# Substitutions in a nanobody against ORF030

Target, ORF030: MPLQLKSIDYKKLEDYIENLDDYRRELKFREYEILSNHEPINPEGGRPNIVGRPTEDQVIKLNRDHLYRRLYDVVKGTEEYLSQCDEFALELFRLKYWDKPADCNTWDNIAERYHYSKTSILRWRNAQLDKLAKKIGYL

Starting nanobody, numbered sequentially: QLQLVESGGGLVQAGGSMRLSCAASRNLGGYWMGWHRQAPGKQRELVAKIRDEKIYYADSVKGRFTISRDNTKNTVYLQMNSLKVEDTAVYYCAAYDPLDSEYYWGQGTQVTVSS

Backbone model:
Amino acid sequence: MPLQLKSIDYKKLEDYIENLDDYRRELKFREYEILSNHEPINPEGGRPNIVGRPTEDQVIKLNRDHLYRRLYDVVKGTEEYLSQCDEFALELFRLKYWDKPADCNTWDNIAERYHYSKTSILRWRNAQLDKLAKKIGYL
Amino acid sequence: QLQLVESGGGLVQAGGSMRLSCAASRNLGGYWMGWHRQAPGKQRELVAKIRDEKIYYADSVKGRFTISRDNTKNTVYLQMNSLKVEDTAVYYCAAYDPLDSEYYWGQGTQVTVSS
Repeated sequence: MPLQLKSIDYKKLEDYIENLDDYRRELKFREYEILSNHEPINPEGGRPNIVGRPTEDQVIKLNRDHLYRRLYDVVKGTEEYLSQCDEFALELFRLKYWDKPADCNTWDNIAERYHYSKTSILRWRNAQLDKLAKKIGYL
Repeated sequence: QLQLVESGGGLVQAGGSMRLSCAASRNLGGYWMGWHRQAPGKQRELVAKIRDEKIYYADSVKGRFTISRDNTKNTVYLQMNSLKVEDTAVYYCAAYDPLDSEYYWGQGTQVTVSS
């Protein structure tokens, strides 16, 4: 990598994992906005086909929108990254980002539970976030 | 720095029982611990492994072998019942660190089952 990710970048990448459902909703809402907001050239034109499979023209329209493309990359890249995670990575992500049980929702608590040093856990976390960054084209 | 020390191997008659122990030099809370074996002329194969409450057995030993763990002693045990001649092998304690994707091995203990 020509540039190293900084602390603020890792925090944003963690946000993508933790709040993936929010980004999915934003992507769907943006899709709806784009496909609903078009000039009426054909009087027989109906509502945009925003459920299921978009038409070829709709796909072109979506891909021209910069916000949609960013949200798409974040959502699909994060989904692809998570689909390639091993079971242990998903177990730790569940504790830290999703379920957040009161006694095991910090990297300190997780490190203590699994008898790792905090340094080792954070190094591992950043290696995972580097992989995520590549999947979404973050830099 | 991580050391795994097996004990409990030896000679046993078919149908008999034997218990293997593997002591780790430190607490391995997040690791898979378990046993692999290698019979003469064969490749090393997983026998059983344990992590937290998750346990796996190879089909060839299911119902006859029981893996267990004493976290206070950093020790994993393999209770082998109804032993068969084909269980004859060198049994290796293994620990797998899922954080760093690293395997650690003991030196092995011979188990010989005579008919």

All structures and effects on binding described here were predicted by computer, and none was measured in the laboratory.

## G30F and P98V

In the starting nanobody, Gly30 of CDR1 made a backbone-to-backbone hydrogen bond with target Tyr114, and Pro98 of CDR3 rested against target Phe88. With G30F and P98V included, the binder was predicted to fall far short of this parent sequence. It could not be placed reliably on the target, and neither substitution could be blamed alone.

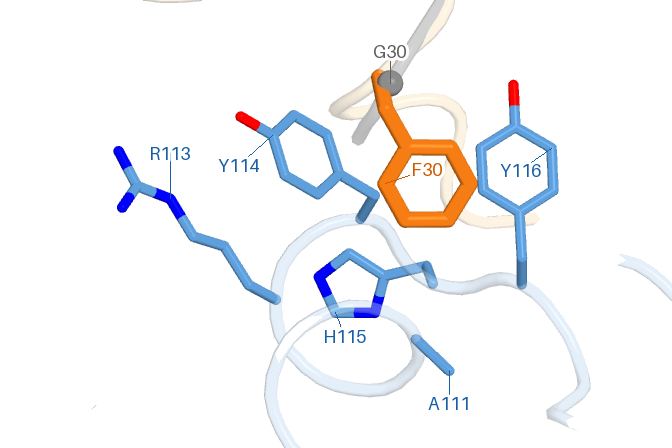
G30F overlaid on the parent pose near target Tyr114, His115 and Tyr116, with the old residue gray, the new one orange and the target blue. Dashes in these pictures mark polar contacts in a single prediction; a bond that most other predictions lack is treated as absent in the text.

## D97N

Asp97 in CDR3 lay against target Tyr116 and hydrogen-bonded to it. D97N yielded a binder expected to grip more firmly, and this became the parent sequence. Asn97 only grazed Tyr116, which now bonded to the backbone of binder Gly30. Removing the carboxylate may have freed the tyrosine for a better partner.

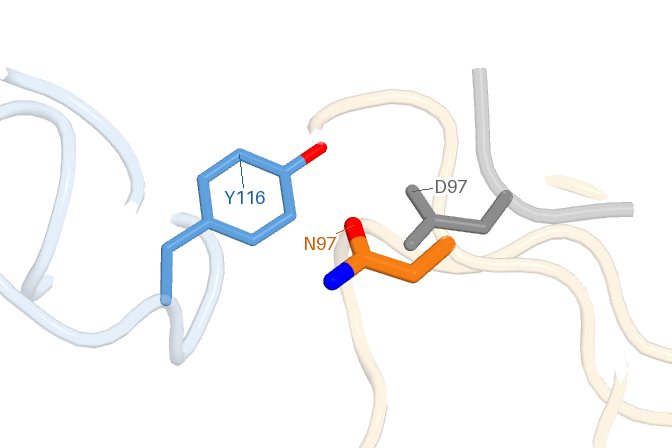
D97N beside target Tyr116.

## P98L and L99F

Binder Pro98 touched target Phe88, while Leu99 sat in a largely hydrophobic patch formed by target Phe88, Tyr116, Ser120, Ile121 and Trp124. With P98L and L99F, predicted binding ranked far below that of the parent sequence. No convincing complex emerged, perhaps because two larger side chains crowded this part of CDR3.

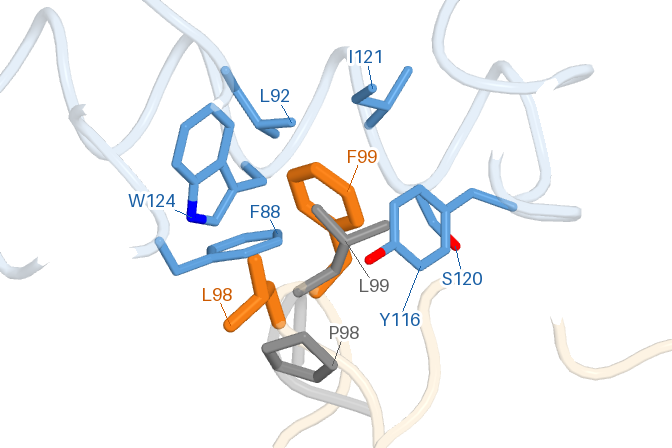
P98L and L99F overlaid on the parent pose near target Phe88, Tyr116 and Trp124.

## D52L and L99V

Asp52 in CDR2 formed a salt bridge with target Arg113 but also lay near the like charge of target Glu91. Binder Leu99 occupied the hydrophobic patch. Carrying D52L and L99V, the design was predicted to outbind the parent sequence by a wide margin, and replaced it.

Leu52 leaned on target Tyr114, Val99 kept all of the leucine's partners, and binder Pro98 now also reached target Tyr116. Trading a conflicted charge for a nonpolar contact plausibly outweighed the lost salt bridge, although the more compact valine may also have contributed.

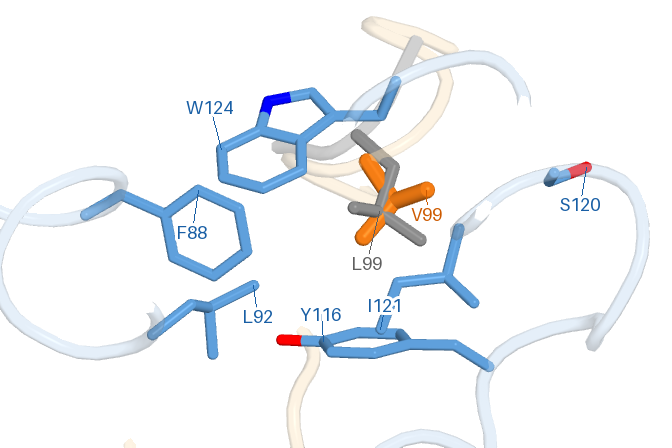
L99V among target Phe88, Tyr116, Ser120, Ile121 and Trp124.

## P98L and V99I

Binder Pro98 lay against target Phe88 and Tyr116, next to Val99 in the patch. P98L and V99I gave a binder with a weaker modelled grip than the parent sequence. Ile99 touched the same residues as valine, but Leu98 kept only Phe88, and binder Arg51 lost a hydrogen bond to Tyr116. The pair may have disturbed the fit around that tyrosine.

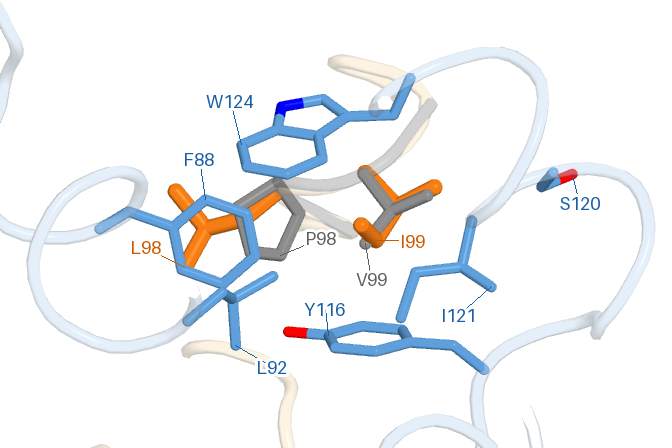
P98L and V99I near target Phe88, Tyr116 and Trp124.

## G30K

Binder Gly30 hydrogen-bonded through its backbone to target Tyr114 and Tyr116. With G30K, the design ranked far below the parent sequence in computed binding, and its position on the target was uncertain. Glycine probably allowed a close approach or a backbone conformation that larger residues could not match, which would also fit the earlier design containing G30F.

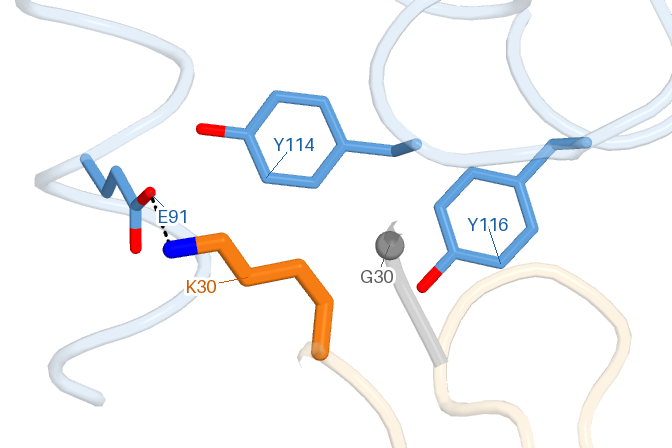
G30K with target Glu91, Tyr114 and Tyr116.

## R26S and V99A

Arg26 in CDR1 only brushed target His115, whereas binder Val99 spanned the hydrophobic patch. With R26S and V99A present, the binder was expected to underperform the parent sequence. Ser26 made no lasting contact, and Ala99 kept target Phe88 and Tyr116 but lost Ser120, Ile121 and Trp124. Although binder Asn97 settled against Tyr116, the underfilled patch seemed the likelier source of the loss than the change at 26.

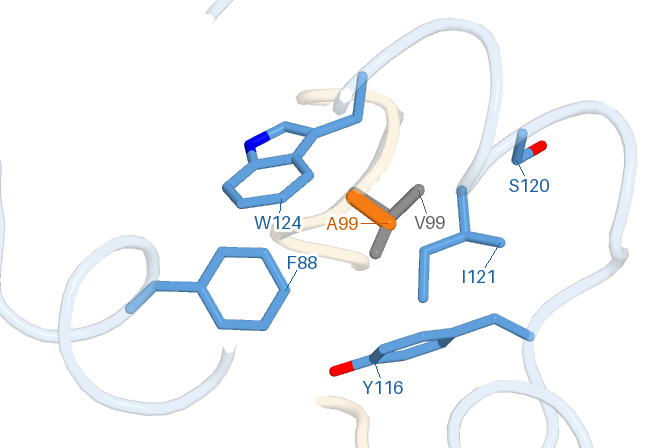
V99A with target Phe88, Tyr116, Ser120, Ile121 and Trp124.

## N27I and G29S

In CDR1, Asn27 lay against target His115 and hydrogen-bonded to it, while Gly29 skimmed target Tyr114 and His115. N27I and G29S produced a binder predicted to hold more firmly than the parent sequence, and both were carried forward.

Ile27 gave up the hydrogen bond but stayed against His115, and Ser29 bonded to both His115 and the backbone of target Arg113. The small hydroxyl may have anchored the loop while isoleucine supplied a nonpolar surface for the ring, but neither substitution was tested alone.

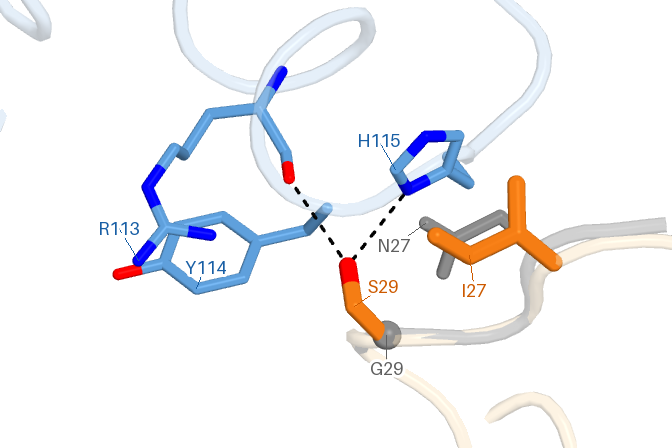
N27I and G29S beside target Arg113, Tyr114 and His115.

## V99K

Binder Val99 nestled among target Phe88, Tyr116, Ser120, Ile121 and Trp124. V99K put the design far below the new parent sequence in predicted affinity. No dependable binding mode was found, probably because a long, charged side chain is costly to bury among mostly nonpolar residues.

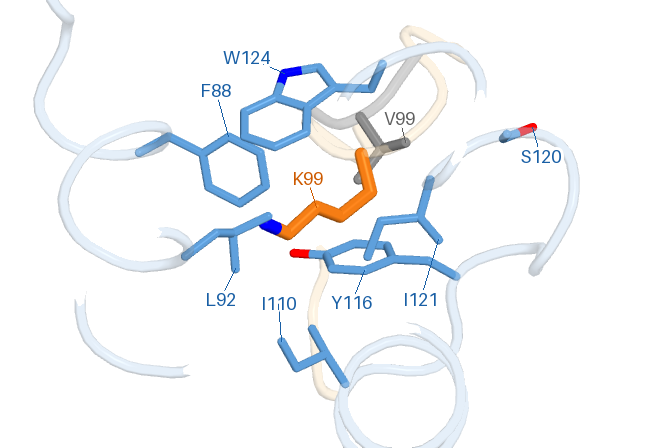
V99K overlaid on the parent pose near target Phe88, Ile121 and Trp124.

## Y31W and V99F

Tyr31 in CDR1 rested on target Tyr116, which binder Val99 also touched within the patch. With Y31W and V99F included, the binder was predicted to trail the parent sequence badly.

Yet Trp31 stayed on Tyr116 and added a hydrogen bond to the backbone of target His115, while Phe99 kept the patch and reached target Leu92. Binder Lys54 and Asn97 also gained packing against target Glu87 and Tyr116, respectively. These contacts did not explain the loss.

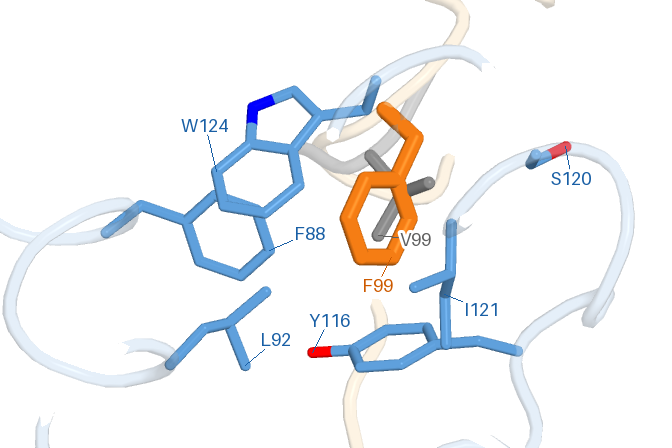
V99F among target Phe88, Leu92, Tyr116 and Trp124.

## Y31N

This design changed only binder Tyr31, the ring lying against target Tyr116. Y31N yielded a binder expected to grip less firmly than the parent sequence. Asn31 scarcely reached Tyr116, suggesting that a short amide could not replace the contact between the two aromatic residues.

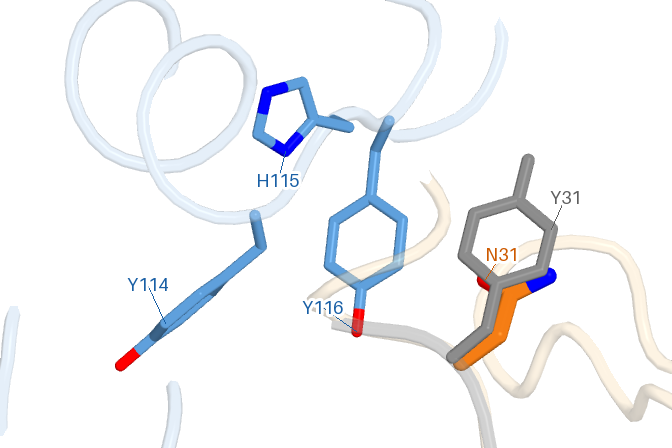
Y31N near target Tyr114, His115 and Tyr116.

## R51I and K54N

In CDR2, Arg51 lay against target Phe88, formed a salt bridge with Glu91 and hydrogen-bonded to Tyr116, while binder Lys54 paired with target Glu87. With R51I and K54N, modelled binding ranked far below that of the parent sequence. The design had no trustworthy placement, plausibly because both positive charges facing the glutamates were gone.

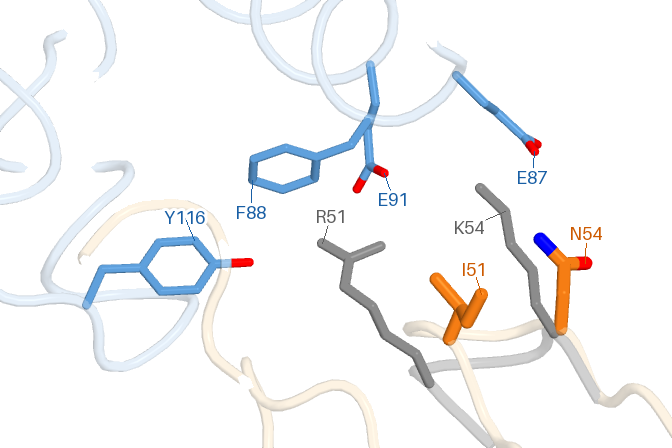
R51I and K54N overlaid on the parent pose near target Glu87, Phe88, Glu91 and Tyr116.

## I27Q and N97F

Binder Ile27 leaned on target His115, and Asn97 made only glancing contact with target Tyr116. Carrying I27Q and N97F, the binder was expected to bind far more weakly than the parent sequence. The complex was too uncertain to interpret, though a light contact at 97 need not have meant room for a phenyl ring.

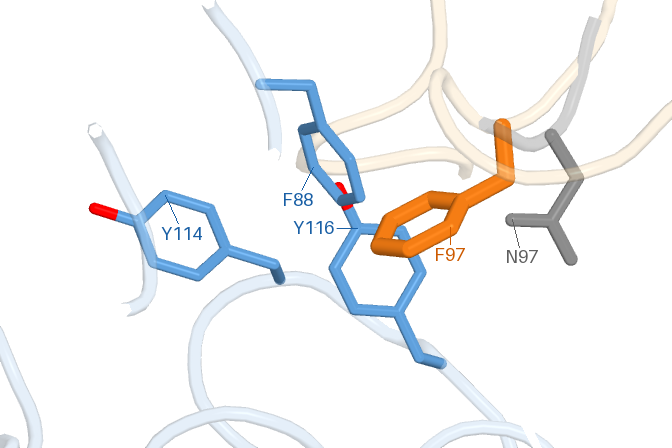
N97F overlaid on the parent pose near target Phe88, Tyr114 and Tyr116.

## Y31D and P98E

Binder Tyr31 and Pro98 both touched target Tyr116, and the proline also met target Phe88. Y31D and P98E gave a far weaker predicted grip than the parent sequence, with no well-defined complex. Carboxylates were presumably poor partners for these aromatic surfaces.

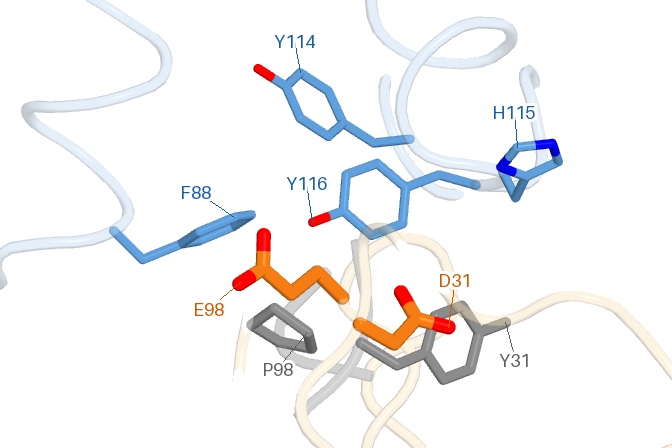
Y31D and P98E overlaid on the parent pose near target Phe88 and Tyr116.

## R26Q and L52A

Binder Arg26 grazed target His115, and Leu52 rested on target Tyr114. With R26Q and L52A, the design ranked far below the parent sequence in expected binding. Neither new residue held a steady contact. Since Arg26 had touched so little, losing the leucine's packing was the more plausible cause, though it was not isolated.

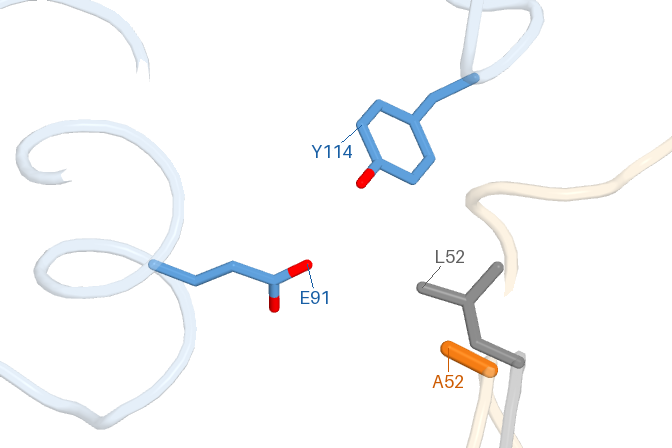
L52A near target Glu91 and Tyr114.

## Y31L and N97I

Binder Tyr31 lay against target Tyr116, which binder Asn97 only brushed. With Y31L and N97I included, the binder was predicted to fall far behind the parent sequence. It found no reliable orientation, suggesting that hydrophobicity alone was not enough around this tyrosine.

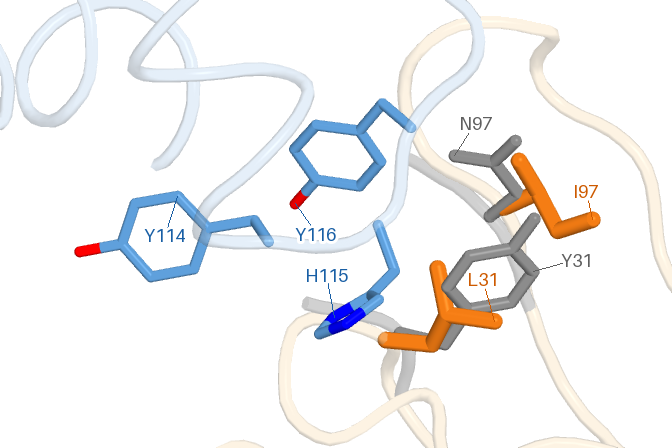
Y31L and N97I overlaid on the parent pose near target Tyr114, His115 and Tyr116.

## The final design and what ORF030 wants from a binder

The best design carried N27I, G29S, D52L, D97N and L99V. It was predicted to bind far better than the starting nanobody, through a confidently modelled interface.

Final sequence: QLQLVESGGGLVQAGGSMRLSCAASRILSGYWMGWHRQAPGKQRELVAKIRLEKIYYADSVKGRFTISRDNTKNTVYLQMNSLKVEDTAVYYCAAYNPVDSEYYWGQGTQVTVSS

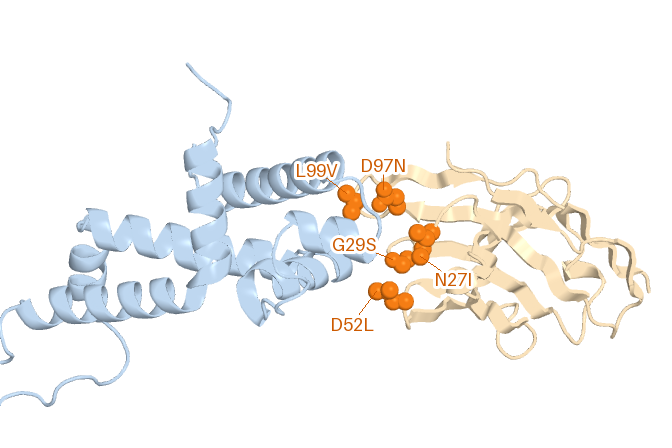
The final complex, with the target pale blue, the binder pale orange and the side chains that differ from the start as orange spheres.

Along target Arg113 to Tyr116, the predictions favored a close-fitting CDR1: isoleucine at 27 against His115, serine at 29 and glycine at 30 for hydrogen bonds, and tyrosine at 31 against Tyr116. In CDR2, they favored positive Arg51 and Lys54 opposite target Glu91 and Glu87, with nonpolar Leu52 on target Tyr114. In CDR3, they preferred neutral asparagine to aspartate at 97, proline at 98 against target Phe88 and Tyr116, and a compact valine at 99 in the patch extending to target Trp124.

The clearest things to avoid, each tested alone, were lysine at binder positions 30 or 99 and asparagine at 31. Paired substitutions also argued against removing the positive CDR2 charges, trimming 52 or 99 to alanine, placing acids against the aromatic residues, and adding bulk at 97 to 99. More contacts did not always mean better predicted binding.